Side-chain substitutions in a nanobody directed at a MIP18 family-like protein

The target is a MIP18 family-like domain-containing protein from Bacteroidota.

Target sequence: MTFDENDKNYDFQRRAEMVLYEVMDPELMVNIIDLGLVYDIDFPAEDKVHVLMTLTSPFCPMGDAIKMGVTNALEKEFPEIEVEIELTFEPAWNYDFVSPEGMMELQNR

Starting nanobody, numbered sequentially along the chain: QLQLVESGGGLVQPGGSLRLSCEASGFTLSLYVVGWYRQAPGKQRELVAFISPVDYTEYADSVKGRFTISRDNAKNTVYLQMNSLRPEDTAIYYCAAWLFVGGEYEDYWGKGTPVTVSS

Computed backbone of the complex, before any changes:
Amino acid sequence: MTFDENDKNYDFQRRAEMVLYEVMDPELMVNIIDLGLVYDIDFPAEDKVHVLMTLTSPFCPMGDAIKMGVTNALEKEFPEIEVEIELTFEPAWNYDFVSPEGMMELQNR
Amino acid sequence: QLQLVESGGGLVQPGGSLRLSCEASGFTLSLYVVGWYRQAPGKQRELVAFISPVDYTEYADSVKGRFTISRDNAKNTVYLQMNSLRPEDTAIYYCAAWLFVGGEYEDYWGKGTPVTVSS
């Protein structure tokens, strides 16, 4: 996931990405950025953040837990922000989305 | 036989406290992600808190600072300590444990324990 450095929200997008490293998939115990679950982060308004993300499977029961972690992390960094989470499976998640760091964490399990 | 059994629910006045217990039998609960859900009449079931095998925890905004999830692995039990209870906390509380095994998600649910917060 890369952001356009000329976007007016670039600094906010970088901050949001950095705090989402704190959000773990509680089953795999790897953060959602290194798992490649987050496809995009945008700020459609000054008080609203929109996260486009996926799950490792559309049947994953961890969806509620992951969304709770995302919301909590973003609200801690951006007080009074409205968090919108959009789940998509286009493209569907696959192991090629995992970063080298995420793959190392999965192998250490 | 695999079971999750919740206990500790009841009637309490606003501002009171309850501790819910979720005890597993037939499997080792510390290997699973465990969550507490609640469902009020006419409302959708909502996740309140969860705890991972490595004690990573998160809470819904509505309960932060009032509820604490914890685990006692020697008793094969997960707790939900509920303080400063409000009428809107009235619900049936469910313990759930879930794990991805062999390409399939497995989940286990208790039958629920009712909590009523009322004067």

The structures are predicted, and every binding outcome is inferred from them without measurement.

1. With Y56I installed, the nanobody is predicted to be an inferior binder. Its Tyr56, in CDR2, lies against target Met24 and hydrogen-bonds to that residue's backbone. Isoleucine has neither ring nor hydroxyl and only grazes target Met24 and Met29, so it probably lacks the reach to engage this loop. The starting sequence remains the working design.

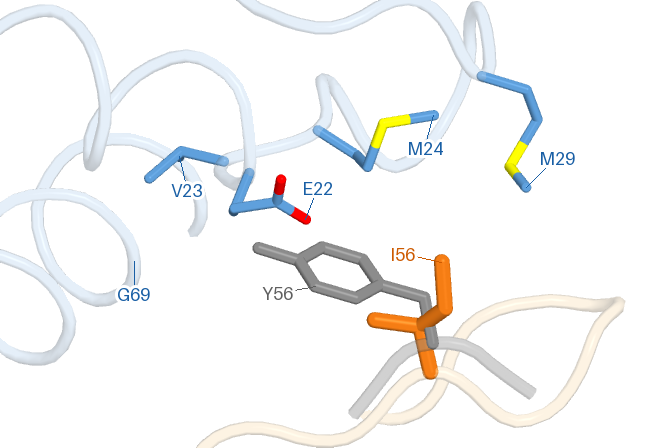
Y56I beside target Met24 and Met29, with the old side chain in gray, the new one in orange and target residues in blue. Only one of the repeated predictions is pictured each time, with dashes for its possible hydrogen bonds; the description keeps to bonds found in a majority of the models.

2. The predicted effect of L99R on affinity is beneficial. At this CDR3 position, leucine and arginine alike make only glancing contact with target Glu27, while elsewhere binder Tyr56 gains packing against target Met29. A positive charge near the glutamate may supply electrostatic attraction, although no salt bridge appears. L99R enters the working design.

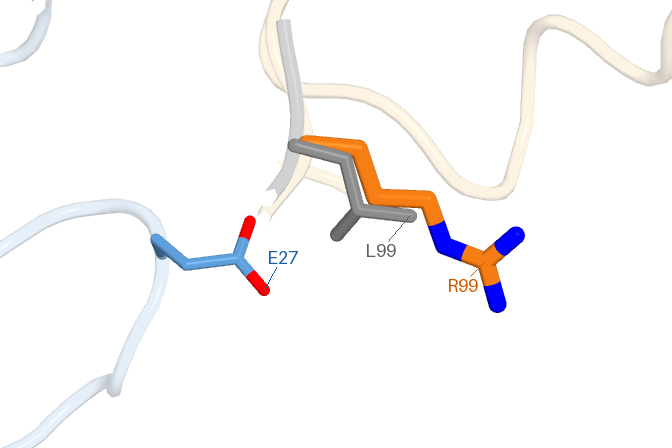
L99R, shown with target Glu27.

3. Consider F100R, which leaves predicted binding about the same. Phe100 of CDR3 rests against target Glu27, whereas arginine merely brushes target Glu27 and Thr56. Binder Tyr37 gains packing against target Asp64, and binder Tyr56 loses its hydrogen bond to the Met24 backbone. The added charge may offset the lost contacts, or the ring may contribute little. Phe100 is retained.

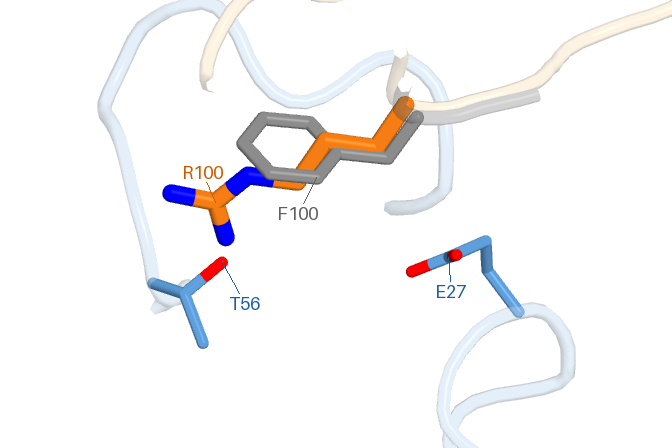
F100R, shown with target Glu27 and Thr56.

4. Modelling estimates that Y56V diminishes binding. In the working design, Tyr56 spans target Met24, Pro26 and Met29 and bonds to the Met24 backbone. Valine makes no lasting contact, and binder Glu58 also parts from target Gly69. As with isoleucine, a branched aliphatic side chain seems too short to bridge the gap. Tyr56 stays.

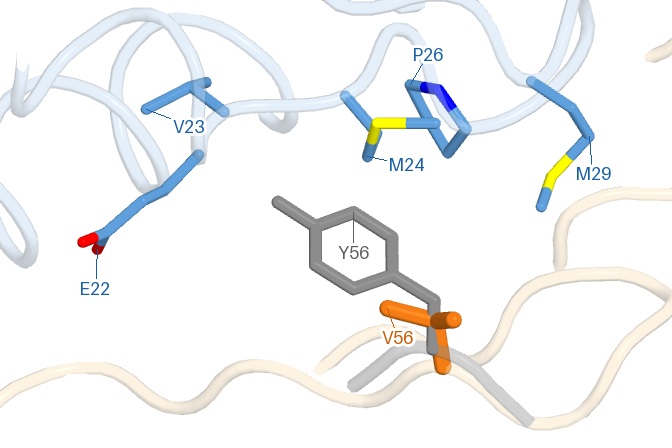
Y56V, shown with target Met24, Pro26 and Met29.

5. With F50Y in place, the nanobody is expected to be a far inferior binder. Phe50 of CDR2 sits between the target's loop residue Pro26 and its helical residues Ala65 and Met68, and tyrosine keeps these partners. Nearby, binder Tyr56 loses its hydrogen bond and its contact with target Pro26, and binder Glu58 loses target Gly69. A plausible cost is burial of the hydroxyl among nonpolar side chains that cannot replace its bonds to water. Phe50 stays.

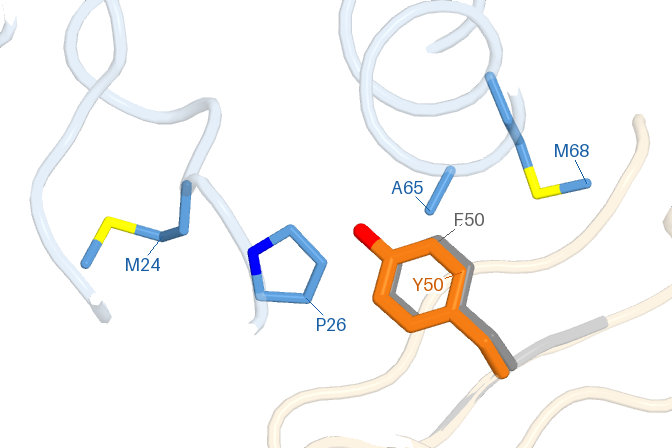
F50Y, shown with target Pro26, Ala65 and Met68.

6. The computed effect of V33E on affinity is strongly detrimental. Val33 of CDR1 contacts target Pro26, Glu27 and Met62. Glutamate still meets the proline and methionine but brings its negative charge close to Glu27, and repulsion is the likely penalty. Binder Ser52 and Tyr56 also lose target Pro26, and the Tyr56 hydrogen bond disappears. New packing elsewhere, against target Phe59 and Asp64, does not compensate, and Val33 is kept.

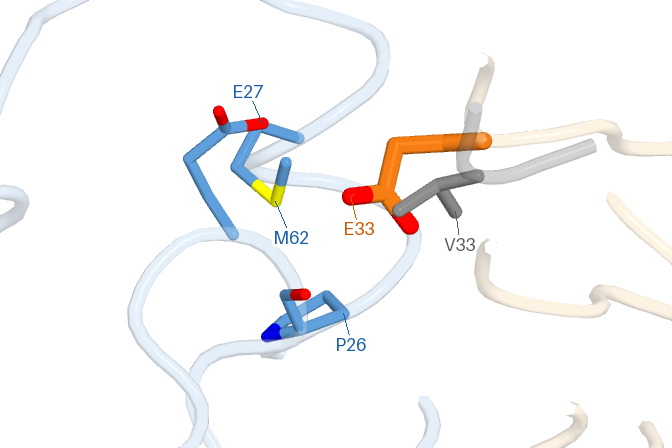
V33E, shown with target Pro26, Glu27 and Met62.

7. Take S52V, which greatly hurts predicted binding. The small Ser52 of CDR2 fits against target Pro26. Valine adds contact with target Met29, but the neighbouring binder Tyr56 loses its hydrogen bond and its packing against target Met24 and Pro26. The extra bulk appears to interfere with the seating of that tyrosine. Ser52 is retained.

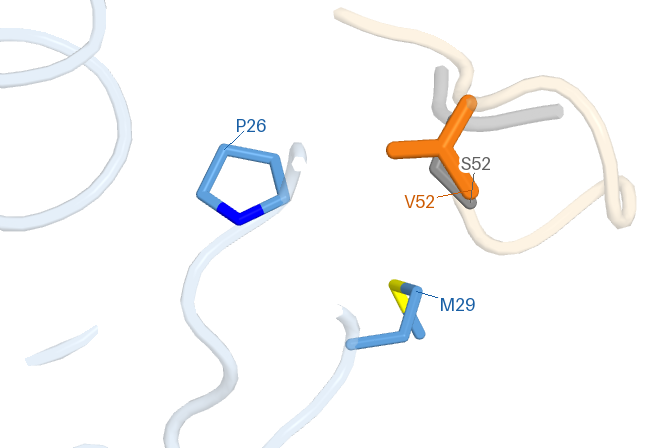
S52V, shown with target Pro26 and Met29.

8. The model estimates that W98Y leaves binding essentially unchanged. Trp98 of CDR3 covers target Pro61 and Met62, and tyrosine does likewise, suggesting that a smaller aromatic ring suffices. Binder Tyr37 and Tyr56 lose their hydrogen bonds to target Asp64 and Met24, respectively. As in round 3, losing the Tyr56 bond need not carry a net penalty. The working design keeps Trp98.

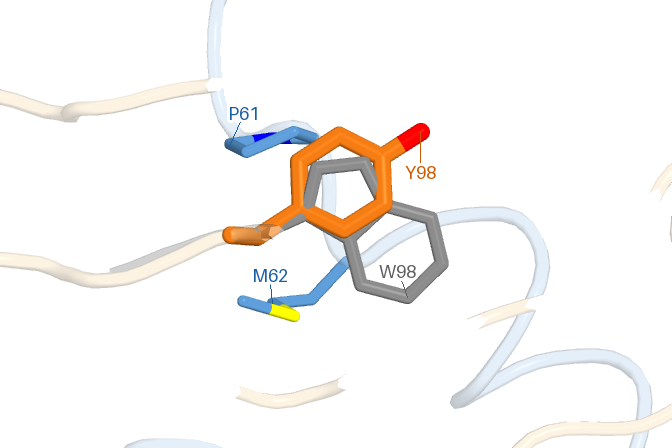
W98Y, shown with target Pro61 and Met62.

9. Carrying S52F, the nanobody is predicted to be a much poorer binder. Where serine touches only target Pro26, phenylalanine also reaches Met24 and Met29. However, binder Val33 loses target Met62, binder Phe50 loses target Pro26, and binder Tyr56 loses its hydrogen bond. Together with S52V, this suggests that a larger residue here gains contacts at its neighbours' expense. Ser52 stays.

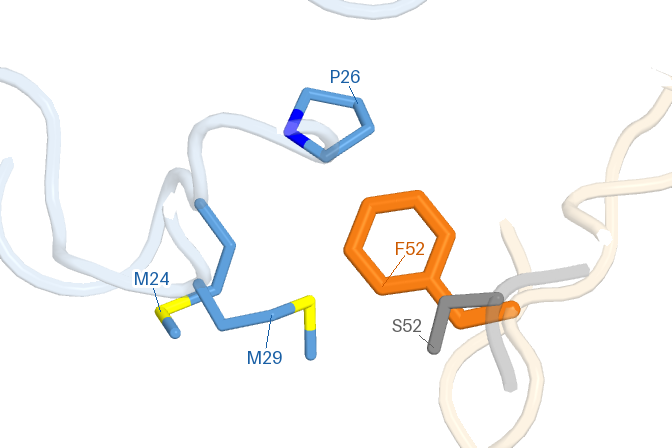
S52F, shown with target Met24, Pro26 and Met29.

10. The expected effect of E58H on affinity is severely detrimental. Glu58 of CDR2 lies along the target helix at Met68 and Gly69 and hydrogen-bonds to Asn72. The histidine variant cannot be placed reliably on the target, so its contacts offer no explanation. A rigid ring may be unable to reproduce the reach of the flexible chain, but this is conjecture. The substitution is set aside.

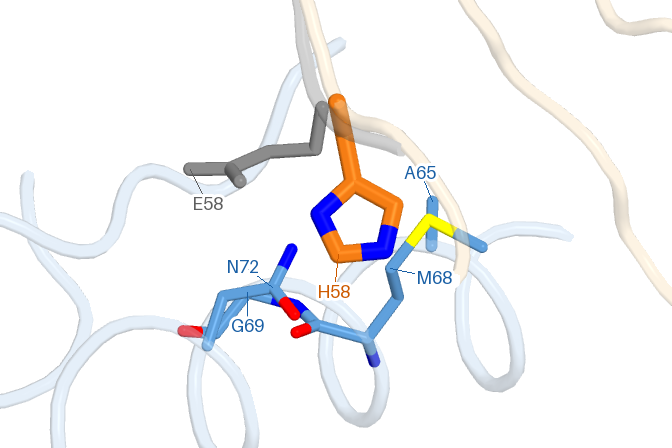
E58H, laid onto the pose of the working design, with target Ala65, Met68, Gly69 and Asn72.

11. Turn to E58Q, which is predicted to help binding. Glutamine preserves the packing against target Met68 and Gly69 and the hydrogen bond to Asn72, while binder Tyr37 gains packing against target Asp64. The amide offers nearly the same shape without the negative charge, which probably suits a target site bearing Glu22, Asp64 and Glu75. E58Q joins L99R in the working design.

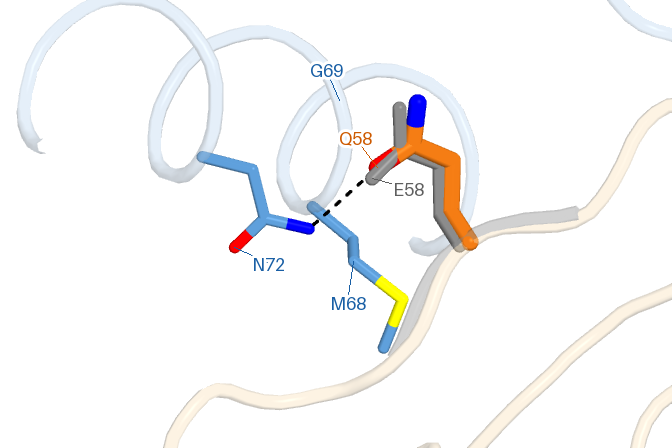
E58Q, shown with target Met68, Gly69 and Asn72.

12. Modelling estimates that F50S sharply diminishes binding. Serine gives up the ring's contact with target Pro26 and scarcely reaches Ala65 and Met68. Binder Gln58 now bonds to the backbone of target Ala65, abandoning Met68, Gly69 and Asn72. The phenyl ring thus seems both to fill a hydrophobic space and to keep its neighbour in position. Phe50 is kept.

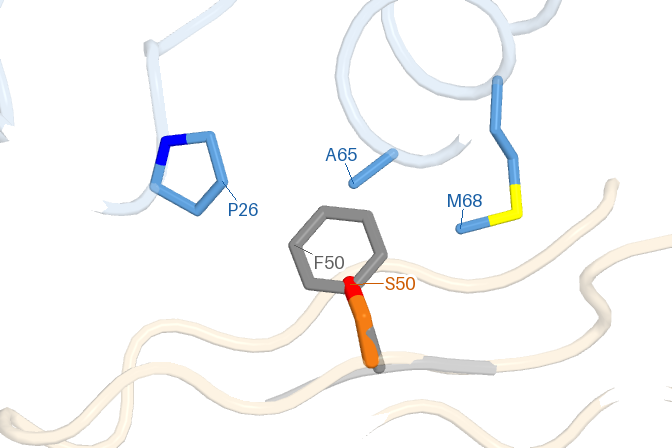
F50S, shown with target Pro26, Ala65 and Met68.

13. With F50Y installed, this time alongside Gln58, the nanobody is again predicted to be a far inferior binder. Tyrosine meets target Pro26, Ala65 and Met68 just as phenylalanine does, and no other contact changes, so the contacts do not explain the result. The repetition points toward the hydroxyl itself as the liability, more than the neighbouring losses of round 5. Phe50 remains.

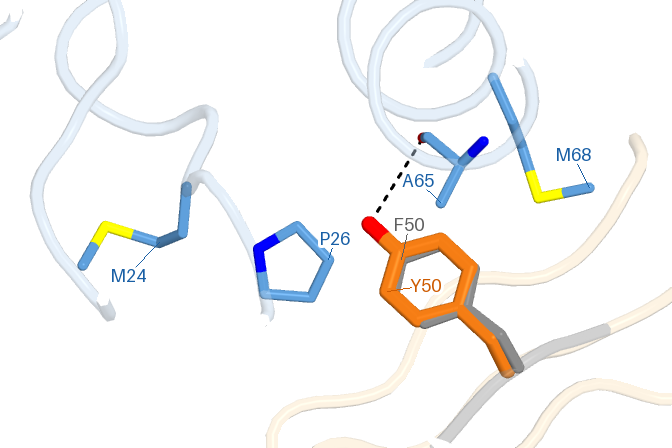
F50Y in the Gln58 background, shown with target Pro26, Ala65 and Met68.

14. The predicted effect of Y56V on affinity, in the present working design, is strongly detrimental. Valine again finds no stable partner, forfeiting the tyrosine's hydrogen bond and its packing against target Met24 and Met29. Other binder residues lose contacts too: Val33 with target Met62, Gln58 with target Gly69, and Tyr105 with target Thr56. These wider losses may explain why the penalty exceeds that of round 4, despite a new contact between binder Asp107 and target Phe59. Tyr56 is retained.

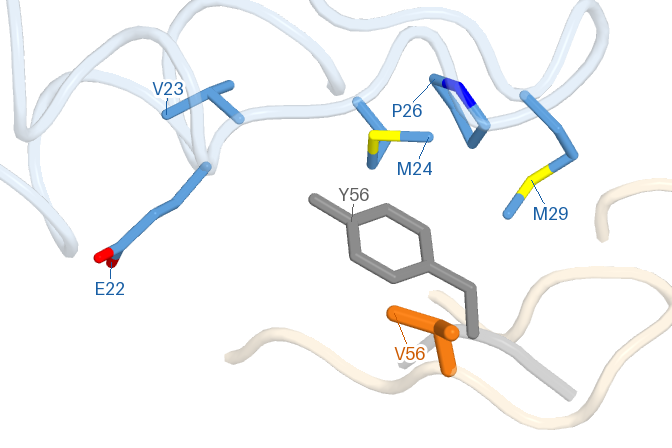
Y56V in the Gln58 background, shown with target Met24, Pro26 and Met29.

15. Consider Q58M, which is expected to hurt binding greatly. Methionine lies against target Met68 and Gly69 as glutamine does, but makes no hydrogen bond to target Asn72. The binder's framework residue Lys64 loses its bond to that asparagine as well. Length and packing therefore seem insufficient without a polar tip. Gln58 stays.

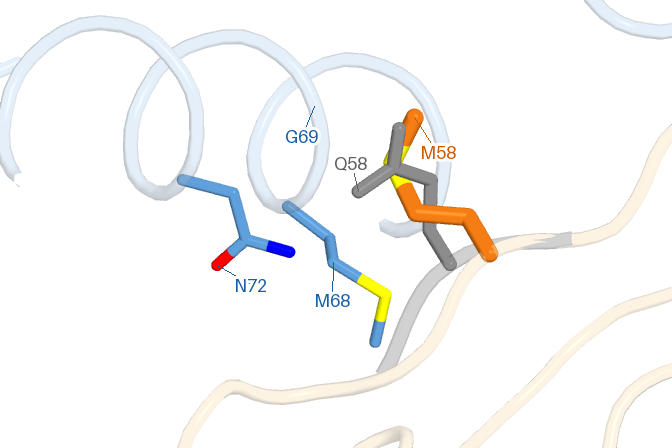
Q58M, shown with target Met68, Gly69 and Asn72.

16. The model estimates that Y56W greatly diminishes binding. Tryptophan keeps contact with target Met24 and Met29 and adds Pro26, but the backbone hydrogen bond is absent and binder Gln58 loses target Gly69. Since that bond disappears without net cost in rounds 3 and 8, the shape of the larger ring probably contributes to the penalty. The working design keeps Tyr56.

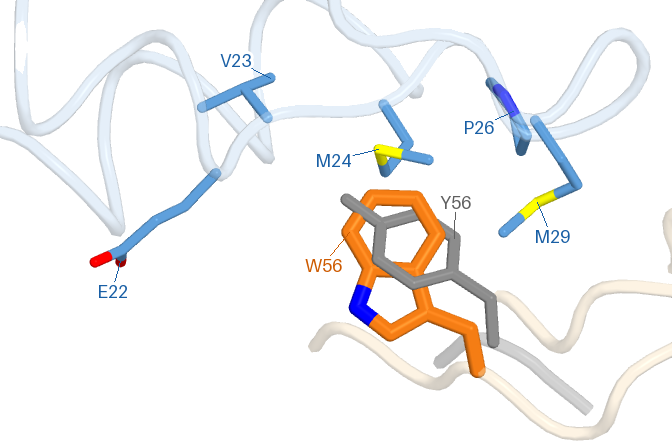
Y56W, shown with target Met24, Pro26 and Met29.

17. With Y105A in place, the nanobody is predicted to be a roughly equivalent binder. Tyr105 of CDR3 hydrogen-bonds to target Thr56 and leans on Cys60 and Pro61, whereas alanine touches target Phe59. Binder Val33 and Trp98 lose target Met62, but binder Trp98, Phe100 and Lys64 gain packing against target Phe59, Ser57 and Asn72, respectively. The interface appears able to adjust around the missing ring. The substitution is not carried forward.

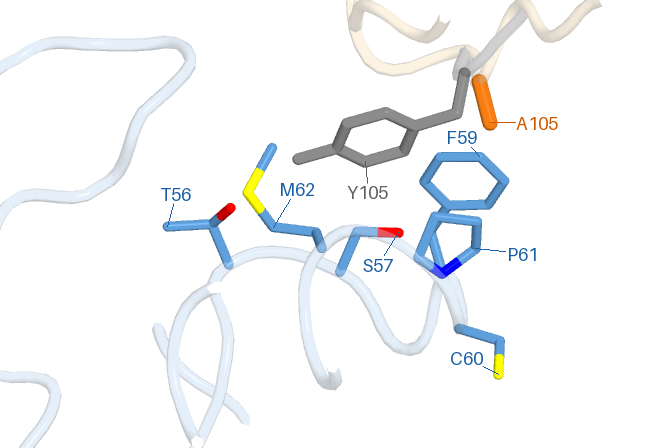
Y105A, shown with target Thr56, Phe59, Cys60 and Pro61.

18. The computed effect of Y105H on affinity is beneficial. Histidine exchanges the tyrosine's contacts for hydrogen bonds to target Glu27 and Ser57 and packing against Glu27 and Phe59. Binder Trp98 also gains target Glu27 and Phe59, and binder Phe100 trades its packing against Glu27 for a hydrogen bond from its own backbone. Although binder Val33 loses target Met62, the compact polar ring seems to let CDR3 gather productively around the glutamate. Y105H enters the working design.

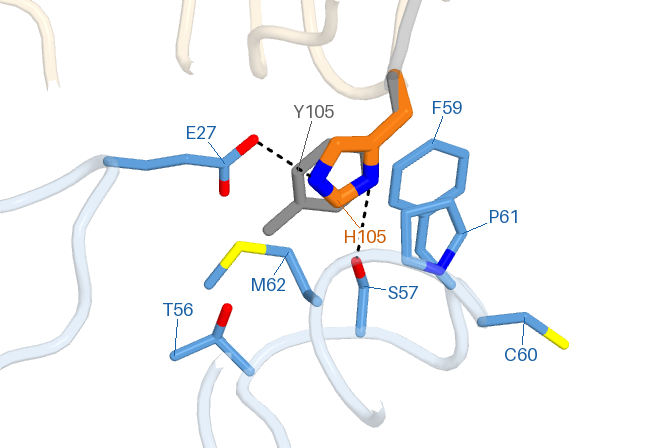
Y105H, shown with target Glu27, Thr56, Ser57 and Phe59.

The best design overall carries E58Q+L99R+Y105H. It is predicted to bind far better than the starting nanobody, and its interface is modelled with confidence.

Final sequence: QLQLVESGGGLVQPGGSLRLSCEASGFTLSLYVVGWYRQAPGKQRELVAFISPVDYTQYADSVKGRFTISRDNAKNTVYLQMNSLRPEDTAIYYCAAWRFVGGEHEDYWGKGTPVTVSS

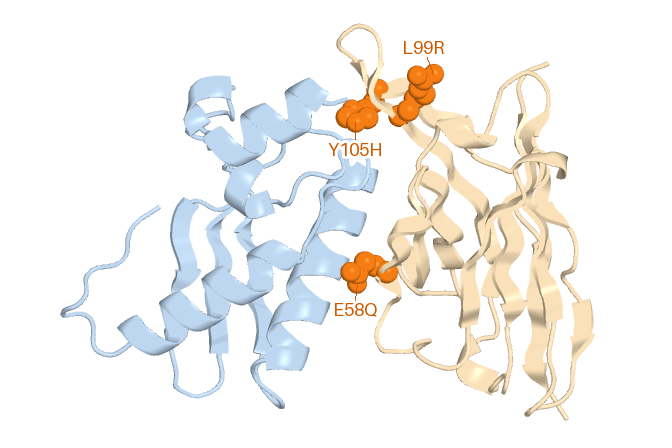
The whole final complex, with the target in pale blue, the binder in pale orange and the side chains that differ from the start as orange spheres.

The predictions favor a binder whose CDR2 closely fits both the target loop from Met24 to Met29 and the target helix from Asp64 to Asn72. That calls for an unsubstituted phenyl ring at binder position 50, a small residue such as serine at 52, tyrosine at 56, and a neutral, hydrogen-bonding glutamine at 58. Binder Tyr37, Leu47, Tyr59 and Lys64 also line the helix, although no round varies them. CDR3 is more tolerant, accepting tyrosine at 98, arginine at 100 or alanine at 105. Its predicted gains come near target Glu27, from arginine at binder position 99 and histidine at 105.

The predictions disfavor a negative charge in place of binder Val33, an added hydroxyl or a missing ring at 50, extra bulk at 52, branched aliphatic residues or tryptophan at 56, and histidine or methionine at 58.